Side-chain choices in a minibinder for NtrX

The target is the nitrogen regulation response regulator NtrX from Roseivirga pacifica.

Target sequence: MRDQNNLSARILIVDDNPLCIKILSRLCSKWGFETVTANNSQQALDALSTTSIDLVVSDIYIPGMDGLLLSKKIKEVNPSTPLILTSGFEAQEIESKNVAKRPFIQKPYTPSEMHELIVNQLHGKVRKSA

Starting binder sequence: MTREEFMRRLNALLAKLPPDSRRKVIRAVASGADDPGLDDALNPDSRTVWAALFLYIQRLKEQQ

Computed backbone of the complex, before any changes:
Amino acid sequence: MRDQNNLSARILIVDDNPLCIKILSRLCSKWGFETVTANNSQQALDALSTTSIDLVVSDIYIPGMDGLLLSKKIKEVNPSTPLILTSGFEAQEIESKNVAKRPFIQKPYTPSEMHELIVNQLHGKVRKSA
Amino acid sequence: MTREEFMRRLNALLAKLPPDSRRKVIRAVASGADDPGLDDALNPDSRTVWAALFLYIQRLKEQQ
């Protein structure tokens, strides 16, 4: 049976780099996902409160609140919404145990690597939300 | 990474790309990633091409 998440899932993309947002948003649209974008943690939280979001992809380094703190806030409000963390080349803080237990992909990544991780998380969301 | 290491890696990656791939990477960044035809031209499985793209994007951000 085909997973409905591939046909109608809405991805919230959080990154303060406008080129990274445009690239990932376009890739997600090409893969059949709807996207909502946010440049900072407040915009991300606003989108989560006003729009149905199936998955969050967030840079770990964003203005106002890093992606780890954003992840904690999302879990408090929408515990069934999965989150993928991304980081740039200075990802030395990724070694923490909390980051290591979360879905994570370091830039540079290929579109195929990101697509696979998104799909896996959307399938895991169905399992965990039961 | 340091800025010196970043610039070294970027220059090395760009120099090793075929000229057509190098032009596509530069055009994708210059267009602000708004040219959807570039998605078809960029190999989705090529780590070298996508690493060059991300490094170039980081270079432009640091120049702001």

All structures and binding effects here are computed rather than measured, so they may be mistaken.

Design 1. What's the verdict on the binder mutations A33I+I57A, with the starting sequence as the reference?

Prediction: Very favourable, with much stronger binding expected. In a binder loop, A33 lies against target K22 and I23, whereas the larger I33 reaches target L19, and its backbone hydrogen bond moves from target R26 to K22. On binder helix 4, A57 keeps the contact with target L19 and adds a backbone hydrogen bond to target N17, perhaps because a small side chain allows a closer approach. Binder D35 and L38 also engage target K22. The comparison cannot divide the credit, and both mutations enter the reference.

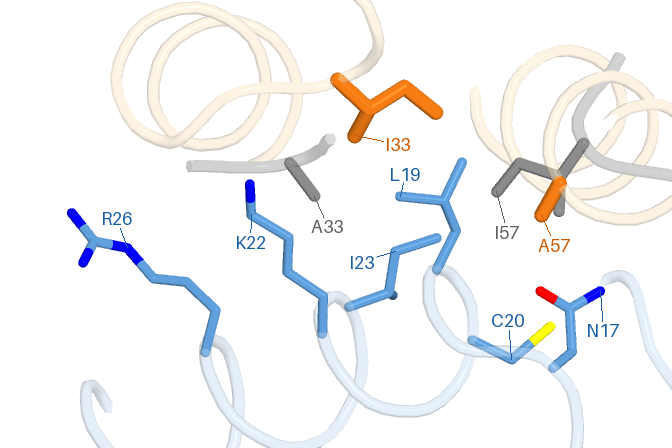
A33I+I57A near target N17, L19, K22, I23 and R26, with old side chains in gray, new ones in orange and target residues in blue. The close-ups each come from a single predicted structure, whose polar contacts are dashed; the text goes by what most predictions agree on, which may be fewer bonds.

Design 2. Does Q58N+L60P undermine what the reference already does well?

Prediction: Yes, it weakens the modelled binding. On binder helix 4, position 58 only grazes the target as either residue. L60 rests on target L19, but P60 finds no lasting partner, and neighbouring binder K61 loses its salt bridge to target D16. Proline cannot donate the backbone hydrogen bond a helix needs, so local distortion is a plausible cause. Neither mutation is kept.

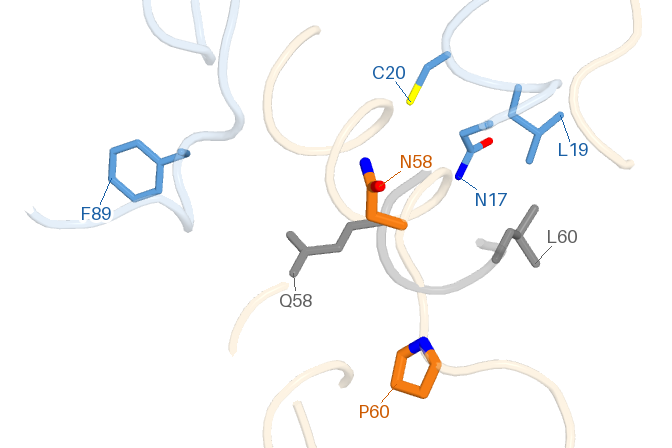
Q58N+L60P beside target N17, L19, C20 and F89.

Design 3. How does D45P+F54I fare against the target compared with the reference?

Prediction: It fares far worse. In the reference, binder loop residue D45 hydrogen bonds to target T110 and S112, while F54 on helix 4 nestles among target C20, I23, F89, K107, P108 and Y109. The variant cannot be placed reliably, so its contacts are unknown. Losing either the polar side chain or the broad aromatic ring could be responsible.

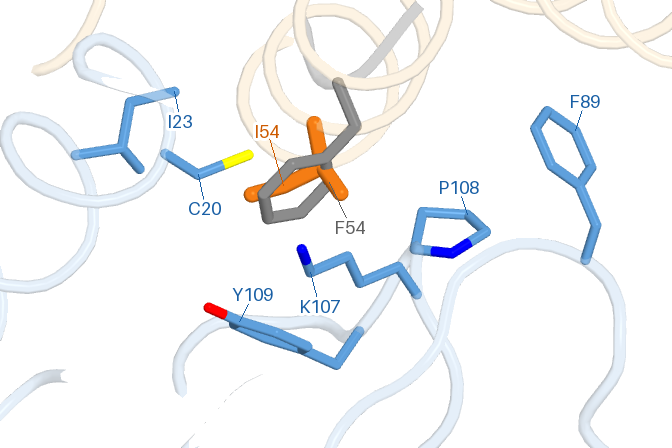
F54I among target C20, I23, F89, K107, P108 and Y109.

Design 4. What's the verdict on S46Y+W50Y?

Prediction: Very unfavourable, with much weaker binding expected. Binder loop residue S46 only brushes target T110, while W50 on helix 4 lies against target I23, T110 and P111. No dependable bound arrangement emerges with the tyrosines. A ring may crowd position 46, or tyrosine's hydroxyl may suit the largely nonpolar site at 50 poorly. The reference stands.

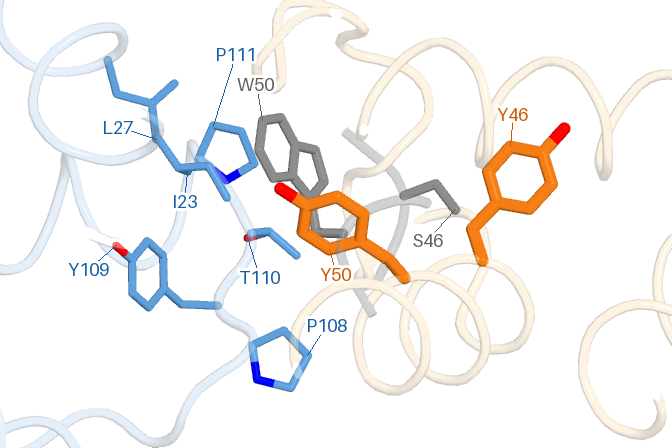
S46Y+W50Y with target I23, L27, T110 and P111.

Design 5. Does R47Y undermine the reference's strengths?

Prediction: Yes, severely. R47 on binder helix 4 hydrogen bonds to the backbone of target P108, lies along T110 and forms a salt bridge with E113. With tyrosine there, the binder's placement becomes uncertain. This single mutation shows that the position matters, probably because arginine combines reach, hydrogen bond donors and positive charge in a way tyrosine cannot.

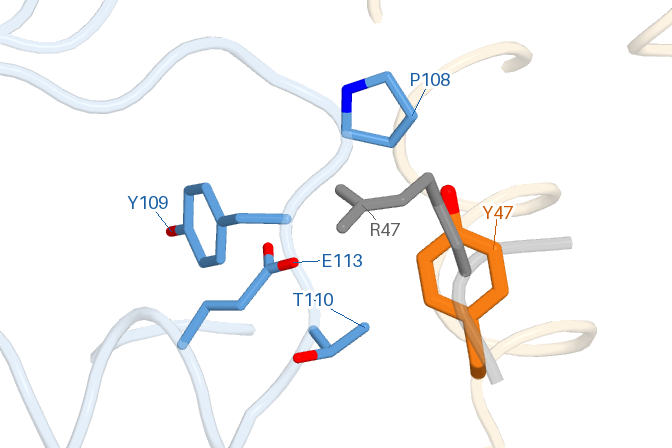
R47Y beside target P108, Y109, T110 and E113.

Design 6. How does L60M compare with the reference?

Prediction: It fares far better. Both residues contact target L19 from binder helix 4, but the flexible, unbranched methionine may fit it more comfortably. Elsewhere, binder D39 gains a salt bridge to target K30 and binder L42 moves from target L27 to P111, while hydrogen bonds to target K22 and T110 disappear. These exchanges do not clearly explain so large a gain. L60M joins the reference.

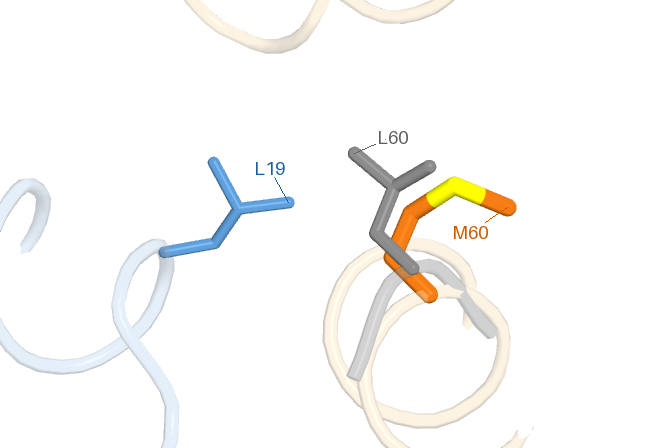
L60M next to target L19.

Design 7. What's the verdict on R47P+K61Q?

Prediction: Strongly unfavourable, as computed binding falls sharply. Both mutations remove positive charge from binder helix 4. P47 still touches target T110 but lacks arginine's bonds to target P108 and E113. Q61 hydrogen bonds to target D16 and N17, replacing lysine's salt bridge to D16. Lost charge pairing is a likely cause, and proline may also disturb the helix.

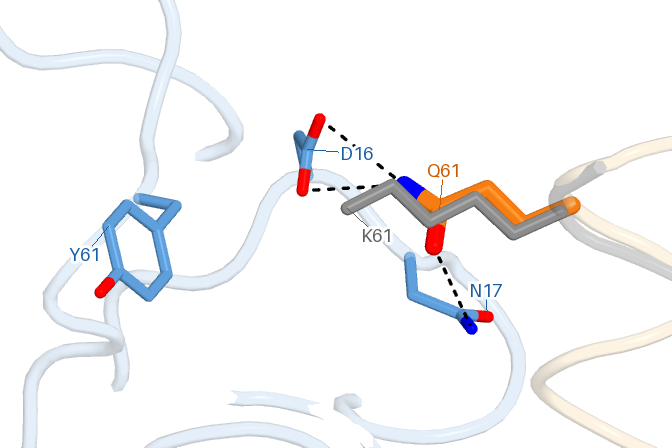
Binder mutation K61Q with target D16, N17 and Y61.

Design 8. Does I33Q+W50L undermine what the reference does well?

Prediction: Yes, by a wide margin. Binder I33 normally meets target L19, and binder W50 covers target I23 and P111. The variant yields no trustworthy complex from which to read new contacts. Glutamine brings a polar group to a hydrophobic contact, and leucine is shorter than tryptophan and branched, so either could spoil the fit.

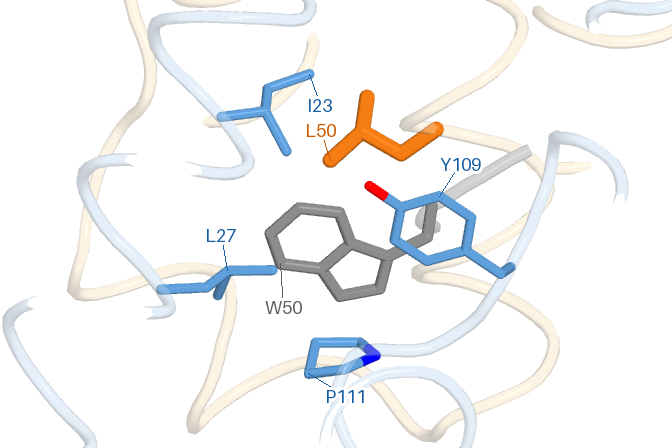
W50L, with the variant overlaid on the earlier design's pose, near target I23, L27, Y109 and P111.

Design 9. How does D35E+A51Y fare beside the reference?

Prediction: It fares worse. On binder helix 3, E35 stays against target R26 but loses the salt bridge that D35 makes with target K22, despite having the same charge. On helix 4, Y51 keeps alanine's contact with target P108 and also reaches F89. Binder D39 meanwhile lets go of target K30. The added aromatic contact apparently fails to offset the losses, or its bulk is itself a burden.

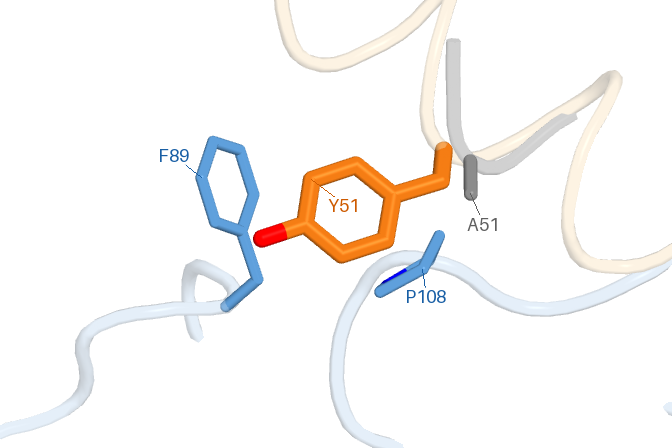
A51Y beside target F89 and P108.

Design 10. What's the verdict on I33A alone?

Prediction: Very unfavourable, with far weaker modelled binding. Alanine in this binder loop still touches target L19 and gains a backbone hydrogen bond to target K22. Elsewhere, binder D35 gains a salt bridge to target R26, but binder L38 loses target R26 and binder D39 loses target K30. In this background, isoleucine's larger hydrophobic surface may help seat the loop and the helix after it. The reference keeps I33.

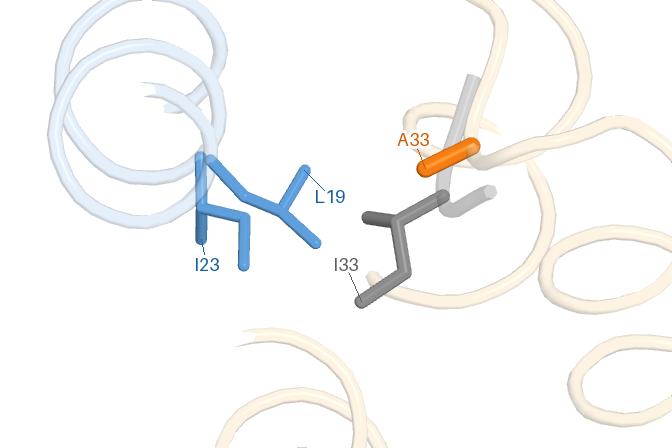
I33A near target L19 and I23.

Design 11. Does R47N+F54I undermine the reference's hold on the target?

Prediction: Yes, the modelled hold is much weaker, and the binder shifts. N47 reaches target T110, P111 and S112, but the short, neutral side chain gives up arginine's bonds to target P108 and E113. Binder I54 retains much of phenylalanine's neighbourhood while losing target C20. The result fits the earlier losses on replacing R47, although the share due to F54I cannot be separated.

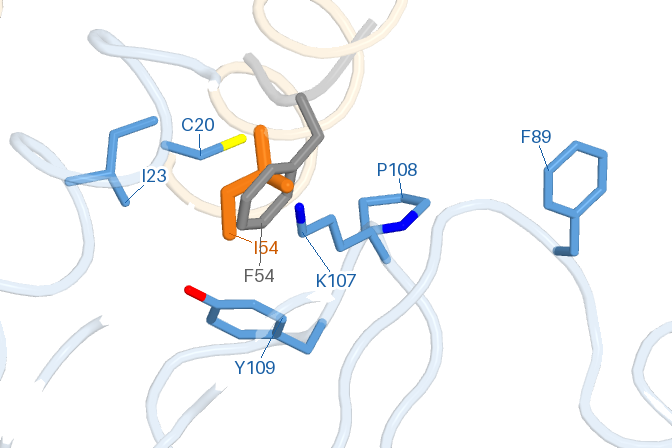
F54I with target C20, I23, F89, K107, P108 and Y109.

Design 12. How does I33A+W50M fare compared with the reference?

Prediction: It fares better. Binder A33 trades isoleucine's contact with target L19 for a backbone hydrogen bond to target K22. On helix 4, M50 keeps tryptophan's contact with target P111 and meets target Y109 in place of I23. Design 10 differs from this one only in having W50, so methionine earns the credit in the A33 background. Its flexible chain may settle more easily against this target loop. Both mutations enter the reference.

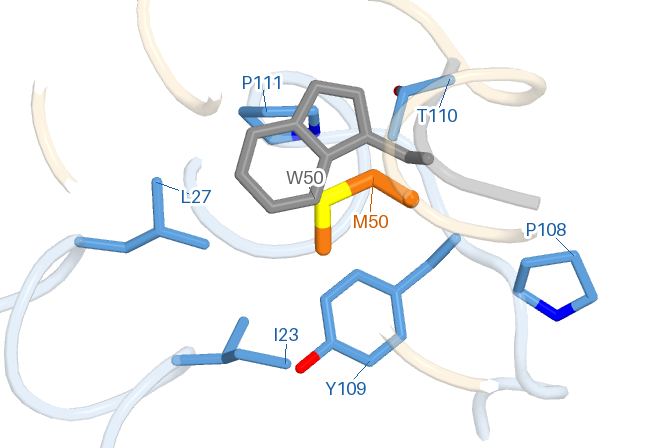
W50M among target I23, L27, Y109 and P111.

Design 13. What's the verdict on S46I?

Prediction: Very unfavourable, with a large drop in expected binding. Serine in this binder loop scarcely reaches target T110 and P111, while isoleucine presses against both. Farther away, binder D35 loses its contacts with target K22 and R26, and binder D34 pairs with K22 instead. Bulk at 46 may nudge the binder out of its preferred seating, which would also fit the tyrosine in design 4.

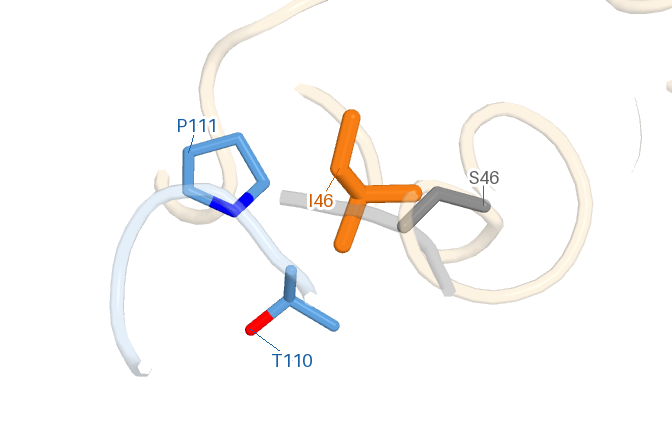
S46I beside target T110 and P111.

Design 14. Does L55F undermine what the reference already achieves?

Prediction: Yes, it lowers the computed binding. L55 on binder helix 4 rests against target F89, whereas F55 makes no persistent target contact. Aromatic rings can pack well together, but only at a suitable distance and angle, which this position seems not to offer. Leucine stays.

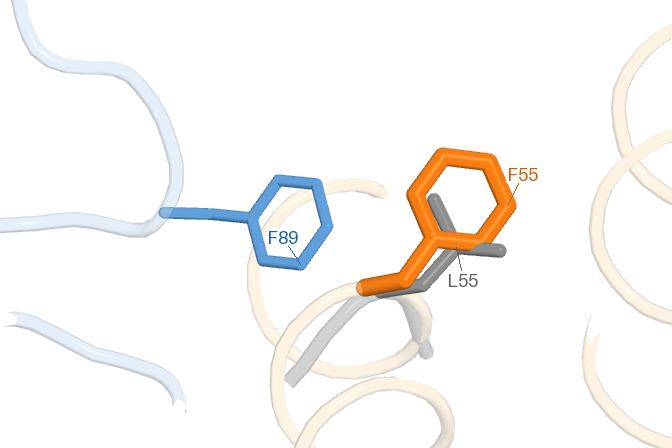
L55F near target F89.

Design 15. Briefly, how does A51L+L53E compare with the reference?

Prediction: It fares far worse. On binder helix 4, A51 sits against target P108 and L53 lies at the fringe of target I23. The model cannot settle on a convincing complex for the variant. Leucine may overfill the space at 51, as tyrosine might in design 9, while glutamate puts a charge near a hydrophobic surface. Neither explanation is tested alone.

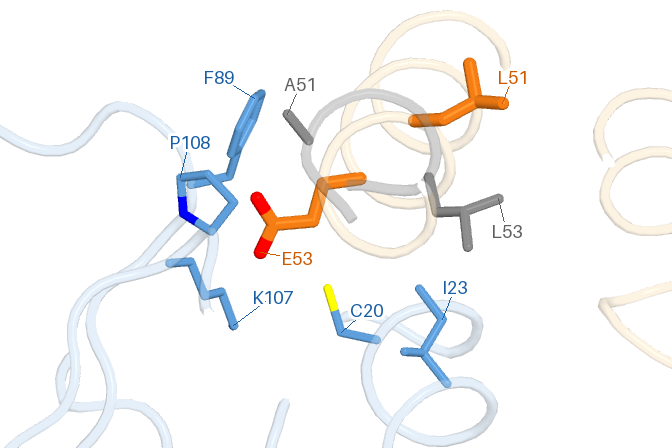
A51L+L53E, with the variant overlaid on the earlier design's pose, near target C20, I23, F89, K107 and P108.

Design 16. What's the verdict on D34L+D39E?

Prediction: Unfavourable, with weaker binding expected. Binder loop residue D34 only skims target K22, while L34 lies against K22 and I23. On helix 3, E39 preserves aspartate's salt bridge to target R26 and adds packing there. However, binder F54 and L55 both lose target F89, suggesting that closer contact on one side costs contact on the other.

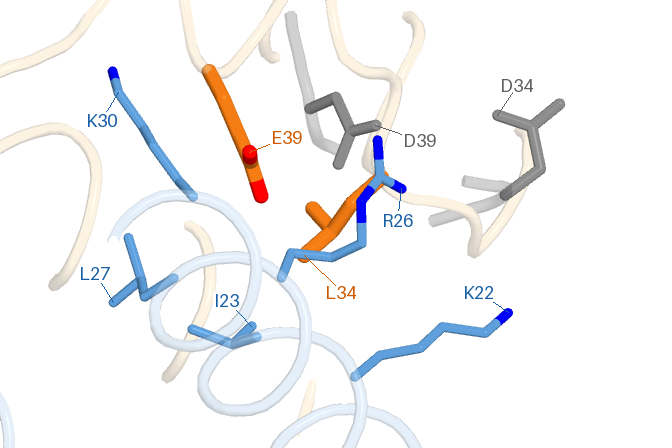
D34L+D39E, with the old binder overlaid on the new pose, beside target K22, I23, R26 and K30.

Design 17. Does D45Q+Q58M undermine the reference?

Prediction: No, it keeps pace. In the binder loop, Q45 retains a hydrogen bond to target S112 but loses aspartate's bond to that residue's backbone, which binder P44 now engages. On helix 4, M58 settles against target F89, which glutamine hardly reaches. Gains and losses may roughly cancel, and the reference is unchanged.

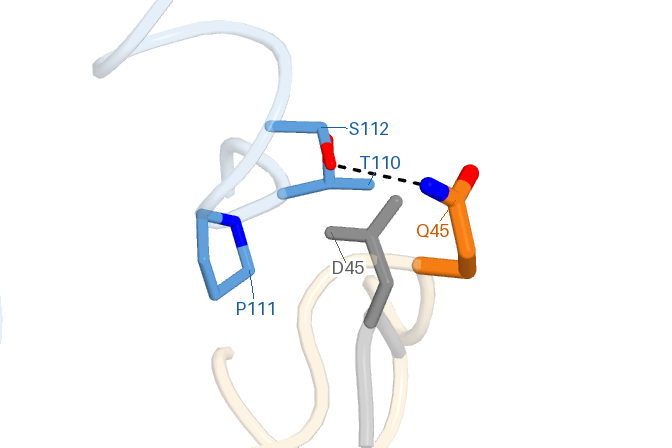
D45Q beside target T110, P111 and S112.

The best design overall is design 12, which carries W50M+I57A+L60M relative to the start, with position 33 back at alanine. It is predicted to bind far better than the starting binder, and its interface is modelled with confidence.

Final binder sequence: MTREEFMRRLNALLAKLPPDSRRKVIRAVASGADDPGLDDALNPDSRTVMAALFLYAQRMKEQQ

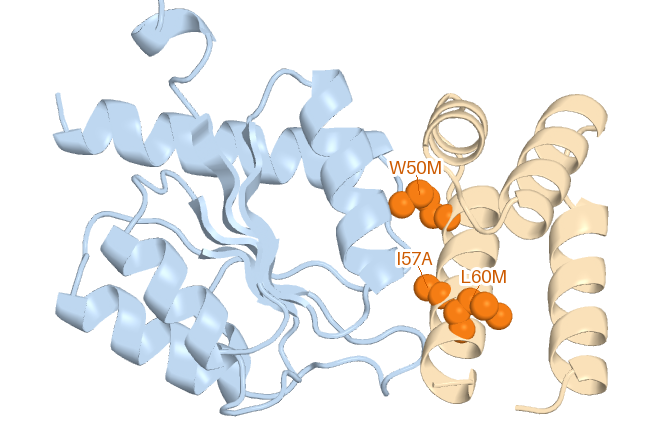
The whole final complex, with the target in pale blue, the binder in pale orange and the side chains of W50M, I57A and L60M as orange spheres.

Against this target, the predictions favour a binder whose helix 4 offers a hydrophobic face flanked by positive charges. Binder R47 pairs with target E113 and the backbone of P108, and every design that replaces it fares far worse. At the other end, binder K61 pairs with target D16. Between them, the favoured residues are flexible methionine at 50 against target Y109 and P111, aromatic F54 across the patch around target I23 and P108, leucine at 55 against target F89, and small A57 and flexible M60 against target L19. The support for F54, A57 and K61 comes only from paired mutations.

On binder helix 3, the predictions favour acidic D35 and D39 facing the basic patch of target K22 and R26, with binder L38 supplying hydrophobic contact. A polar side chain at binder position 45 suits target S112. Position 33 needs to be judged in context: isoleucine is strongly preferred alongside W50, alanine serves alongside M50, and I33 with M50 is untested.

The predictions argue against bulk at binder position 46 and phenylalanine at 55 and, less directly, against large residues at 51, a negative charge at 53 and proline at 45, 47 or 60. They also discourage adding a local contact at the expense of those elsewhere in the interface.